# Reading a nanobody interface with a RelE/ParE toxin, substitution by substitution

The target is a type II toxin-antitoxin system RelE/ParE family toxin from Erysipelothrix aquatica, or possibly one domain of it: MEIKYINEEEFYKEISKLNKKLFAKVIRTLETVEGDGLEYVDTKHVDGEIYEIRIRHANDAYRVLFKYDEKARDVIVVSHGFAKKTQRTPEKEKQKARRRFE

The starting binder is a 120-residue nanobody: QVQLQESGGGLVQPGGSLRLSCAASGSISKIILMGWYRQTPGNQRELVATIVIAGRKAYADSLKGRFTISRENAENTVYLQMNSLKPEDTAIYYCKYRILLKRYNTAAYWGQGTQVTVSS

In silico complex, binder last:
Amino acid sequence: MEIKYINEEEFYKEISKLNKKLFAKVIRTLETVEGDGLEYVDTKHVDGEIYEIRIRHANDAYRVLFKYDEKARDVIVVSHGFAKKTQRTPEKEKQKARRRFE
Amino acid sequence: QVQLQESGGGLVQPGGSLRLSCAASGSISKIILMGWYRQTPGNQRELVATIVIAGRKAYADSLKGRFTISRENAENTVYLQMNSLKPEDTAIYYCKYRILLKRYNTAAYWGQGTQVTVSS
């Protein structure tokens, strides 16, 4: 599966700020998506065209918001990721993804 | 156009060491990620180690600190130092670069692979 990013440089700089174990797990999760697709990755539909990849290590949670590409079923477009402080995805993160996908 | 060339593979005894290198040539703009992967026959390619644009490193848990990834900033070269090699490390090792071409366009480039064989 191909992963495109709205801003790939920003994405990798931001995940570099995570703790060591969570960072490594985000990296491994994205490599699994590229190699094996979403079948082996924890995903959830969030709202409209927005989906999330759910990544956990110990008590830390990270979410990556994406959509499927309009033309190719084997391509996803990542808006951004964020560290989750609550159980539900904050409305501001959903709105940010909507704006990036427009 | 970007071309990757791995080198440093070969036959080594258990407990030995090897240093792999992967030099990138061509139109190299901004490198998002460099990494090493390995593959055995009948299995999927697995991540070994990566360095991302901010300099952060990640390793596969199975390596238990035996491998170290590093980069040479001036030469567009990534290295994998492999110590305490075991027969289980026998595989074809591939390097990968993700390079930002413009705005949202990133391309992934793969080396042709270098064989590492750990056997007595």
């Amino acid at each position: 599966m191909e992963i495109k990013y709205i801003n790939e440089e920003e994405f990798y700089k931001e995940i570099s700020k995570l703790n060591k174990k969570l960072f490594a797990k985000v990296i491994r999760t994205l490599e699994t998506v590229e190699g094996d697709g979403l079948e082996y990755v924890d995903t959830k539909h969030v709202d409209g065209e927005i989906y999330e990849i759910r990544i956990r290590h110990a008590n830390d949670a990270y979410r990556v918001l994406f959509k499927y590409d309009e033309k190719a079923r084997d391509v996803i477009v990542v808006s951004h990721g964020f560290a989750k402080k609550t159980q539900r995805t904050p409305e501001k993160e959903k709105q940010k993804a909507r704006r990036r996908f427009e | 156009q970007v071309q990757l060339q791995e080198s440093g593979g070969g036959l080594v005894q258990p407990g030995g060491s090897l240093r792999l290198s992967c030099a990138a040539s061509g139109s190299i703009s901004k490198i998002i990620l460099m990494g090493w992967y390995r593959q055995t026959p009948g299995n999927q390619r697995e991540l070994v180690a990566t360095i991302v644009i901010a300099g952060r490193k990640a390793y596969a848990d199975s390596l238990k600190g035996r491998f170290t990834i590093s980069r040479e900033n001036a030469e567009n070269t990534v290295y994998l130092q492999m110590n305490s090699l075991k027969p289980e490390d026998t595989a074809i090792y591939y390097c990968k670069y993700r390079i930002l071409l413009k705005r949202y366009n990133t391309a992934a480039y793969w080396g042709q692979g270098t064989q590492v064989t750990v056997s007595s």

The site is mostly helical. Target Y12, F23 and I27 offer hydrophobic surface, while E8, E9, E31, E34 and D36 supply negative charge. All three binder CDRs take part, along with some framework residues. Numbering runs sequentially along each chain and follows no antibody scheme.

Every structure and binding effect here is computed, not measured. Each mutant is built from, and compared with, the best design so far, called the incumbent.

## A54S

Is A54S likely to make the binder stickier? Yes, it is predicted to be stickier. In CDR2, alanine only grazes target S16, whereas serine hydrogen bonds to it. A small hydroxyl facing a polar partner plausibly explains the gain, even though binder A58 loses touch with target I27. This mutant becomes the incumbent.

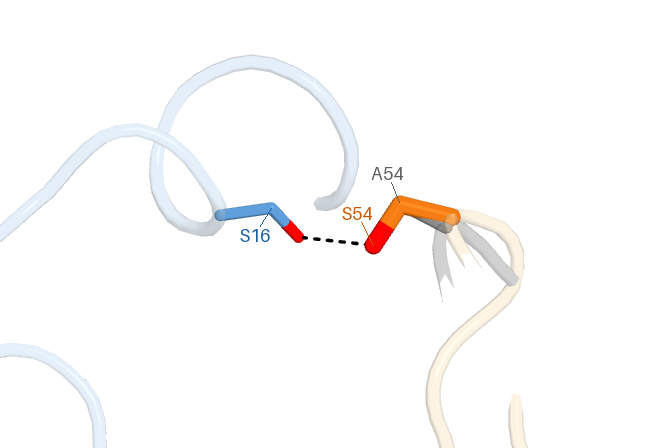
A54S beside target S16, with the old side chain in gray, the new one in orange and target residues in blue. Each close-up shows one of several predicted models, with close polar atoms joined by dashes; the description keeps to bonds found in a majority of the models.

## S54Y and R56I

Is the S54Y/R56I mutant a stronger binder? No, it is predicted to be far weaker, and cannot be placed reliably on the target. In the incumbent's CDR2, S54 hydrogen bonds to target S16, while R56 bonds to the backbone of target S16 and L18 and lies against S16 and F23. Tyrosine adds bulk and isoleucine has no side-chain donor, so either could be responsible.

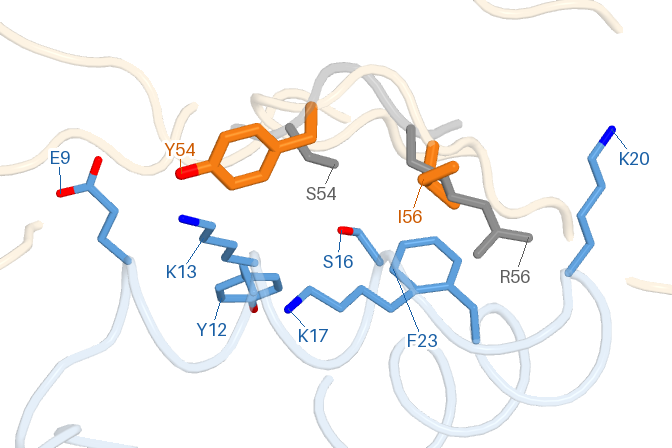
S54Y and R56I near target Y12, K13, S16 and F23.

## L33M and R56Y

Quick check on L33M with R56Y: gain, loss or wash? A large predicted loss, again without a trustworthy binding geometry. Binder L33, in CDR1, normally rests on target Y12. Methionine keeps that position hydrophobic, while tyrosine at 56 swaps a flexible, charged donor for a rigid ring. Their effects cannot be separated.

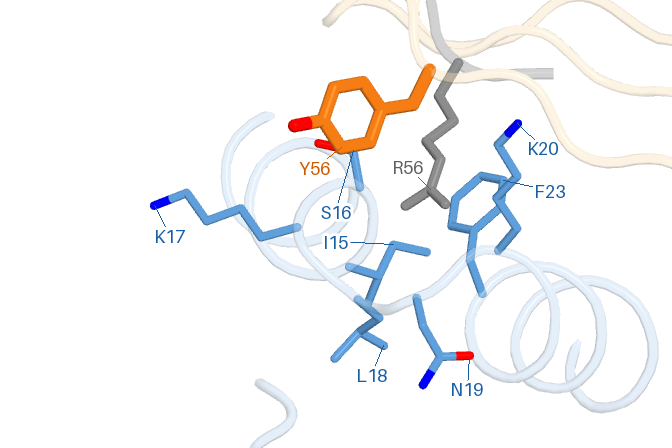
R56Y near target S16, L18 and F23.

## R56N

Does R56N make the nanobody bind better? No, predicted binding is worse. Asparagine still touches target S16 and F23 and bonds to the S16 backbone, but the bond to L18 is gone. Shorter reach or the missing charge may matter in this design.

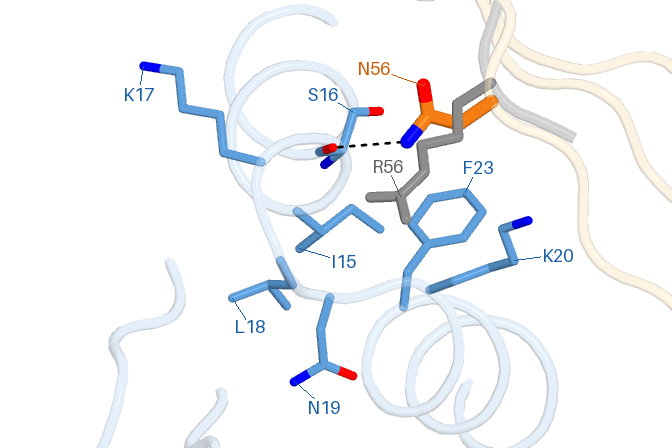
R56N beside target S16, L18 and F23.

## I32D and V52N

What is the net effect of I32D with V52N? A large net loss in predicted binding, with no dependable model of the complex. Binder I32 (CDR1) sits against target E8, E9 and Y12, and binder V52 (CDR2) against Y12 and F23. Both hydrophobic contacts turn polar at once, and aspartate brings negative charge toward two glutamates. Either change could be costly.

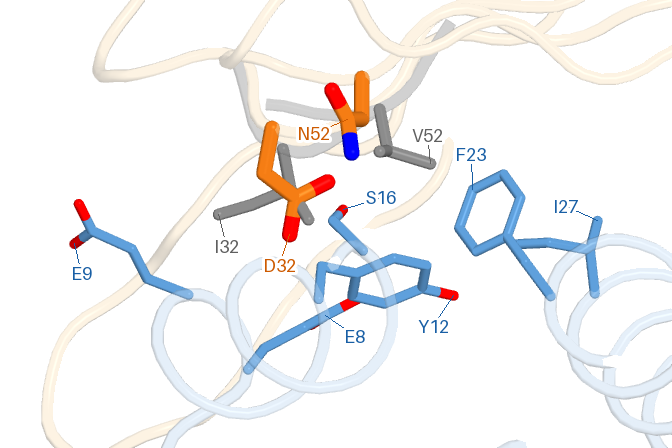
I32D and V52N laid onto the earlier design's pose, near target E8, E9, Y12 and F23.

## I53D

Would I53D make binding worse or better? Worse, according to the prediction. This CDR2 isoleucine leans on target E9 and K13, but aspartate finds no lasting partner, and binder Y104 also leaves target I6. Aspartate probably offers too little nonpolar surface and may be repelled by E9.

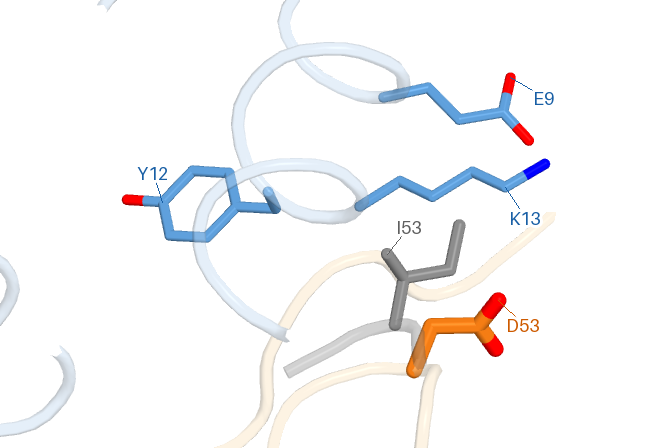
I53D near target E9, Y12 and K13.

## R98Y

Is R98Y likely to make the binder stickier? No, it is expected to be far less sticky, and its position on the target becomes uncertain. In the incumbent, this CDR3 arginine forms salt bridges with target E8 and E34 and a hydrogen bond to the I3 backbone. Neutral tyrosine cannot form salt bridges, which is the likely problem.

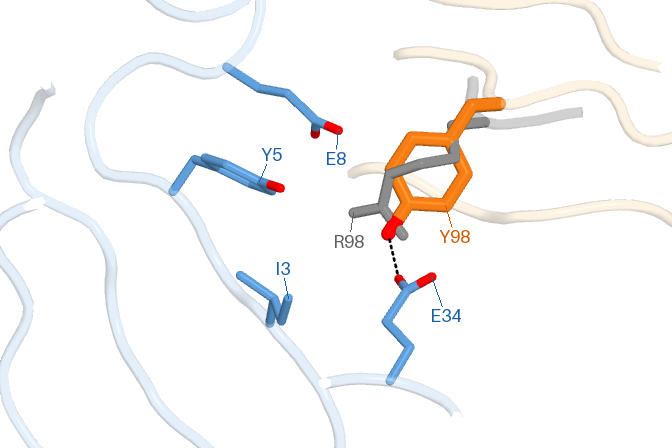
R98Y near target I3, Y5, E8 and E34.

## L33E

Is the L33E mutant a stronger binder? No, it is modelled as far weaker. Glutamate trades leucine's hydrophobic contact with target Y12 for a hydrogen bond to the same residue. That bond probably cannot pay for placing a negative charge near target E31.

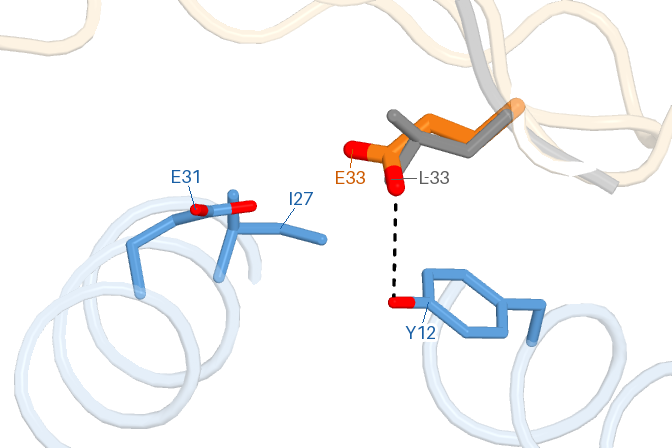
L33E near target Y12, I27 and E31.

## T50I and R56I

T50I with R56I: gain, loss or wash? A large computed loss. In CDR2, isoleucine at 50 settles against target I27, which threonine only brushes. Isoleucine at 56 keeps contact with target S16 and F23 but drops both backbone hydrogen bonds. Given the R56N result, position 56 is a suspect, though T50I may contribute.

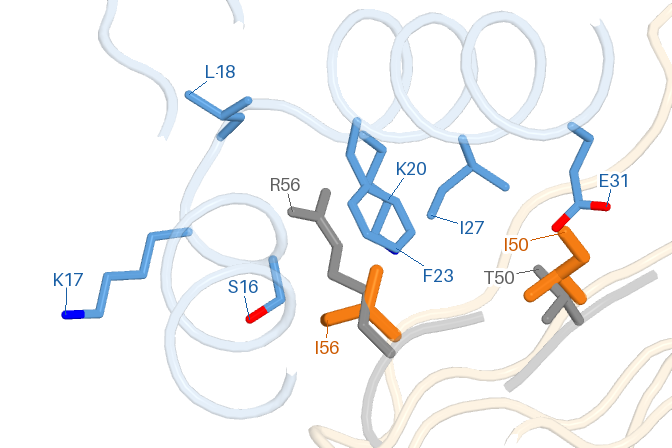
T50I and R56I near target S16, L18, F23 and I27.

## Y104F

Does Y104F improve binding? No, predicted binding stays about the same. Both rings at this CDR3 position rest against target I6, suggesting that the hydroxyl adds little. The incumbent keeps its tyrosine.

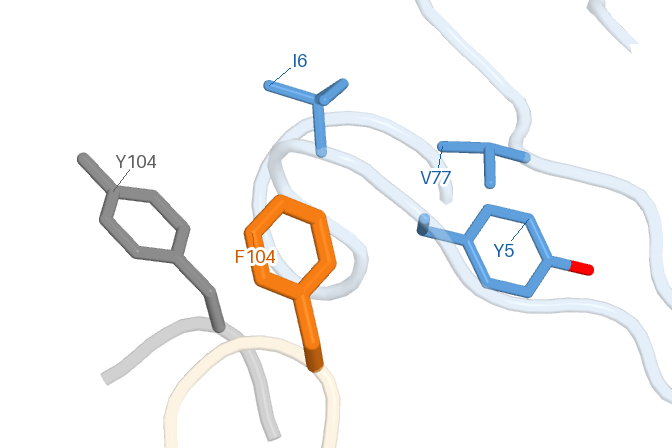
Y104F near target Y5, I6 and V77.

## T50V and I53M

What is the net effect of T50V with I53M? Essentially none is predicted. Valine at 50 makes fuller contact with target I27, while methionine at 53 keeps target E9 and exchanges K13 for Y12. These hydrophobic substitutions may each be tolerated, or their effects may cancel. Neither is kept.

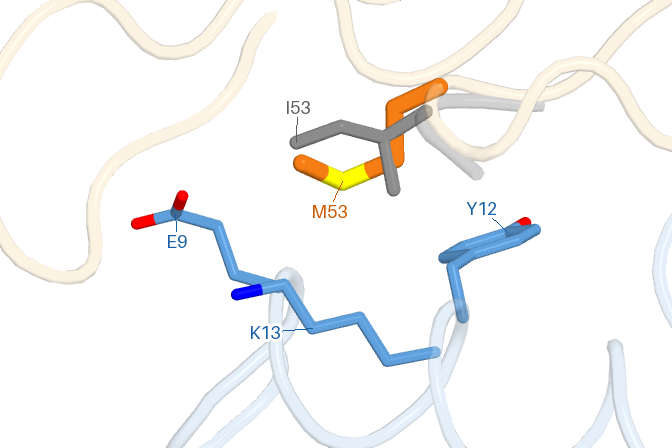
I53M near target E9, Y12 and K13.

## R56Q

Would R56Q make binding worse or better? Far worse, in the model. Glutamine retains the contacts with target S16 and F23 and the L18 backbone bond, but loses the S16 bond. Binder V52 now reaches target S16, while binder I32 and I53 lose target E8 and E9, respectively. A wider shift in the interface may explain why this costs more than asparagine does.

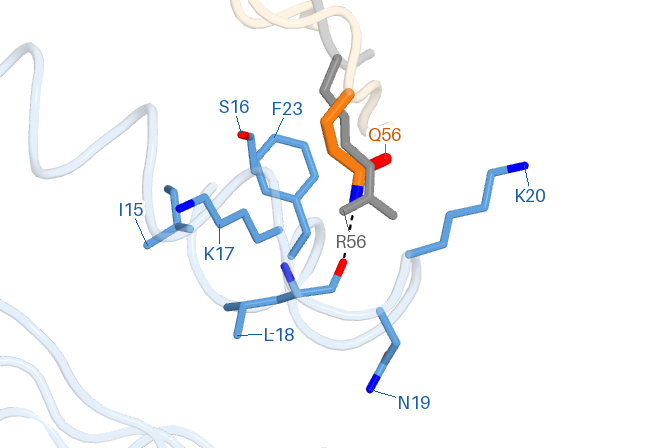
R56Q beside target S16, L18 and F23.

## R56P

Is R56P likely to make the binder stickier? No, predicted stickiness falls sharply. Proline still touches target S16 and F23 but cannot donate hydrogen bonds, and binder I53 loses target E9. Its constrained backbone may also distort CDR2.

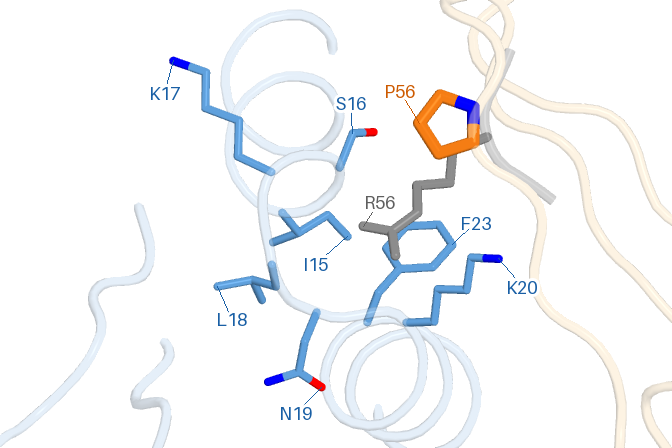
R56P beside target S16, L18 and F23.

## V52M

Is the V52M mutant a stronger binder? No, it is predicted to be much weaker, with no convincing docked arrangement. Valine nestles against target Y12 and F23. Methionine is also hydrophobic, so its extra length or lack of branching may be what spoils the fit.

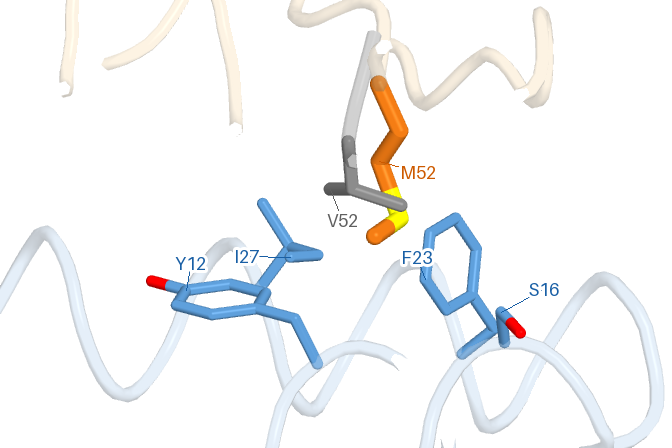
V52M near target Y12, S16, F23 and I27.

## L33R and A58V

L33R with A58V: gain, loss or wash? A predicted gain. Arginine keeps leucine's contact with target Y12, adds a hydrogen bond to it, reaches I27 and forms a salt bridge with E31. In CDR2, valine at 58 adds target I27 to alanine's contacts with F23 and A24.

Neighbors adjust too. Binder L47 meets target E31, the binder Y59 backbone bonds to target R28, and binder R98 lies against target E8. Salt bridges are lost from binder K96 to target E31 and from binder R98 to target E34.

The contrast with L33E suggests that position 33 suits a positive charge, but neither substitution is tested alone. Both enter the new incumbent.

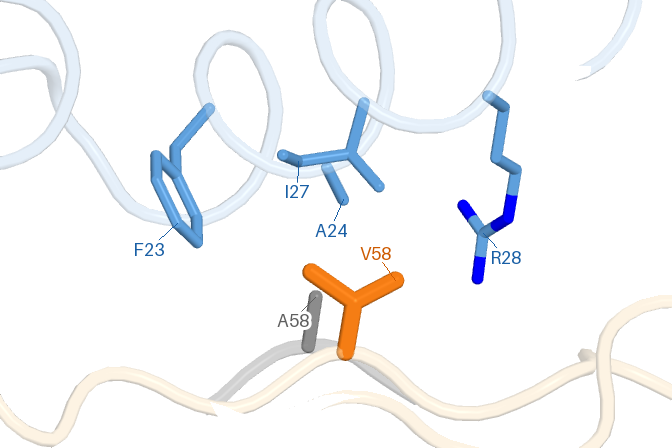
A58V near target F23, A24, I27 and R28.

## I32V and S54T

Does I32V with S54T make the nanobody bind better? Yes, predicted binding goes up. The smaller valine keeps the contacts with target E8, E9 and Y12. Threonine preserves the hydrogen bond to target S16 and now nestles against K13 and S16, plausibly helped by its extra methyl. Binder V58 gains target R28, while binder I53 loses K13. The credit belongs to the pair, and both are carried forward.

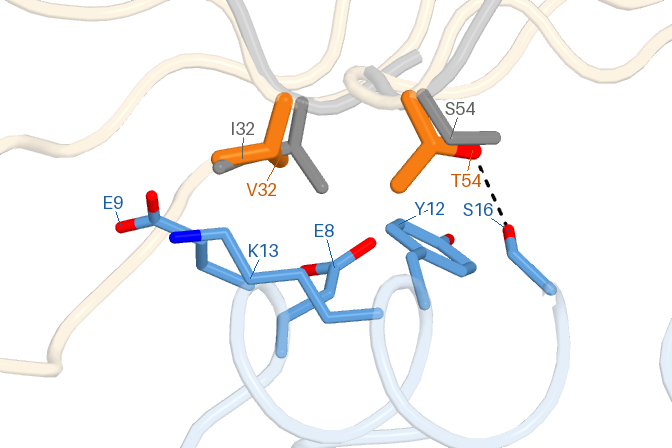
I32V and S54T near target E8, E9, Y12, K13 and S16.

## Y59R and R98T

What is the net effect of Y59R with R98T? A large net loss in computed binding. CDR2 position 59 keeps its bond to target R28, which runs through the binder's backbone. Threonine at 98 loses the salt bridge to target E8 and hardly reaches it. Binder Y104 gains target I6, and framework Q44 loses its bond to target D36. The lost salt bridge fits the R98Y result, though placing R59 near target R28 could also hurt.

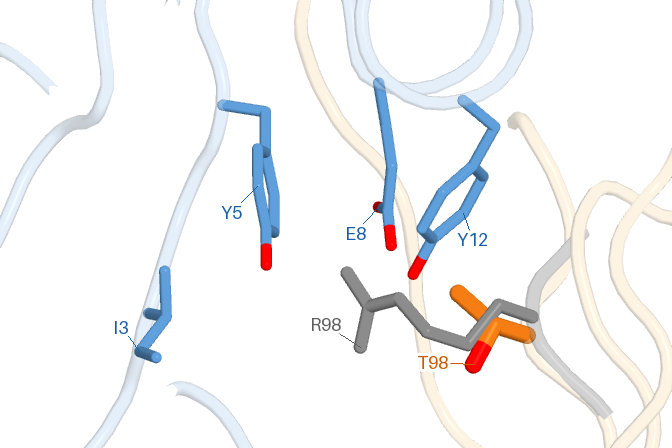
R98T near target I3, Y5, E8 and Y12.

## R56N on the updated incumbent

Would R56N make this version worse or better? Neither, as predicted binding is about the same. Asparagine keeps contact with target S16 and F23 but makes neither backbone hydrogen bond, and binder Q44 loses its bond to target D36. The contacts do not explain why the same substitution costs the earlier incumbent and not this one. Perhaps the intervening changes make those bonds less important. R56 stays.

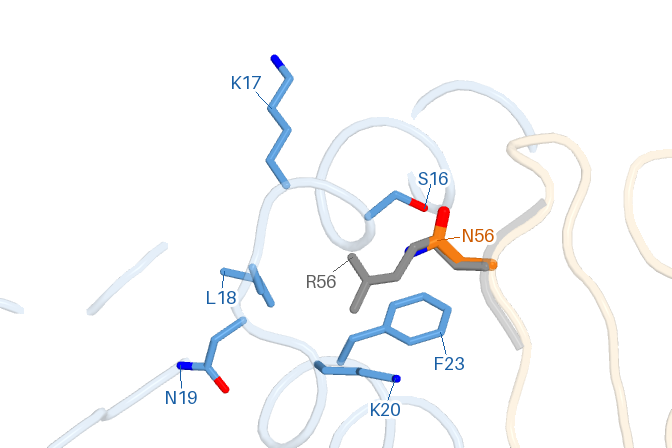
R56N near target S16, L18 and F23.

## The final design

The best design overall carries I32V, L33R, A54T (by way of serine) and A58V. It is predicted to bind far better than the start, with a confidently modelled interface.

Its sequence is: QVQLQESGGGLVQPGGSLRLSCAASGSISKIVRMGWYRQTPGNQRELVATIVITGRKVYADSLKGRFTISRENAENTVYLQMNSLKPEDTAIYYCKYRILLKRYNTAAYWGQGTQVTVSS

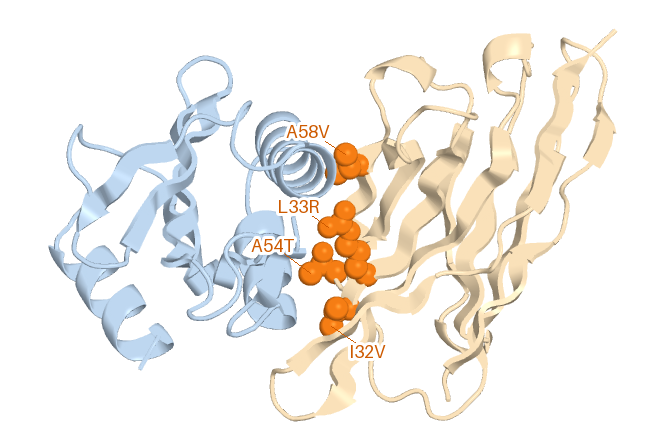
The final complex, with the target in pale blue, the binder in pale orange and side chains that differ from the start as orange spheres.

## What this target wants

The predictions favor compact hydrophobic side chains on the target's helical face: binder V32 against E8, E9 and Y12, V52 against Y12 and F23, and V58 against F23, A24 and I27. Fit appears to matter, since methionine at 52 fares very badly. Binder position 53 seems to prefer a hydrophobic residue, and 54 a small hydroxyl-bearing one facing target S16.

They also favor positive charge opposite the target's glutamates. Binder R33 pairs with E31 and R98 with E8, supported by the untested K30 with E9 and K96 with E34. Both mutants lacking R98 suffer heavily, and acidic residues at 33 and 53, or at 32 as part of a pair, lower predicted binding.

At binder position 56, facing target S16, L18 and F23, arginine is the safest choice in these models. Glutamine and proline fare very badly, while asparagine is tolerated only in the later design, so a substitution is worth rechecking once its surroundings change.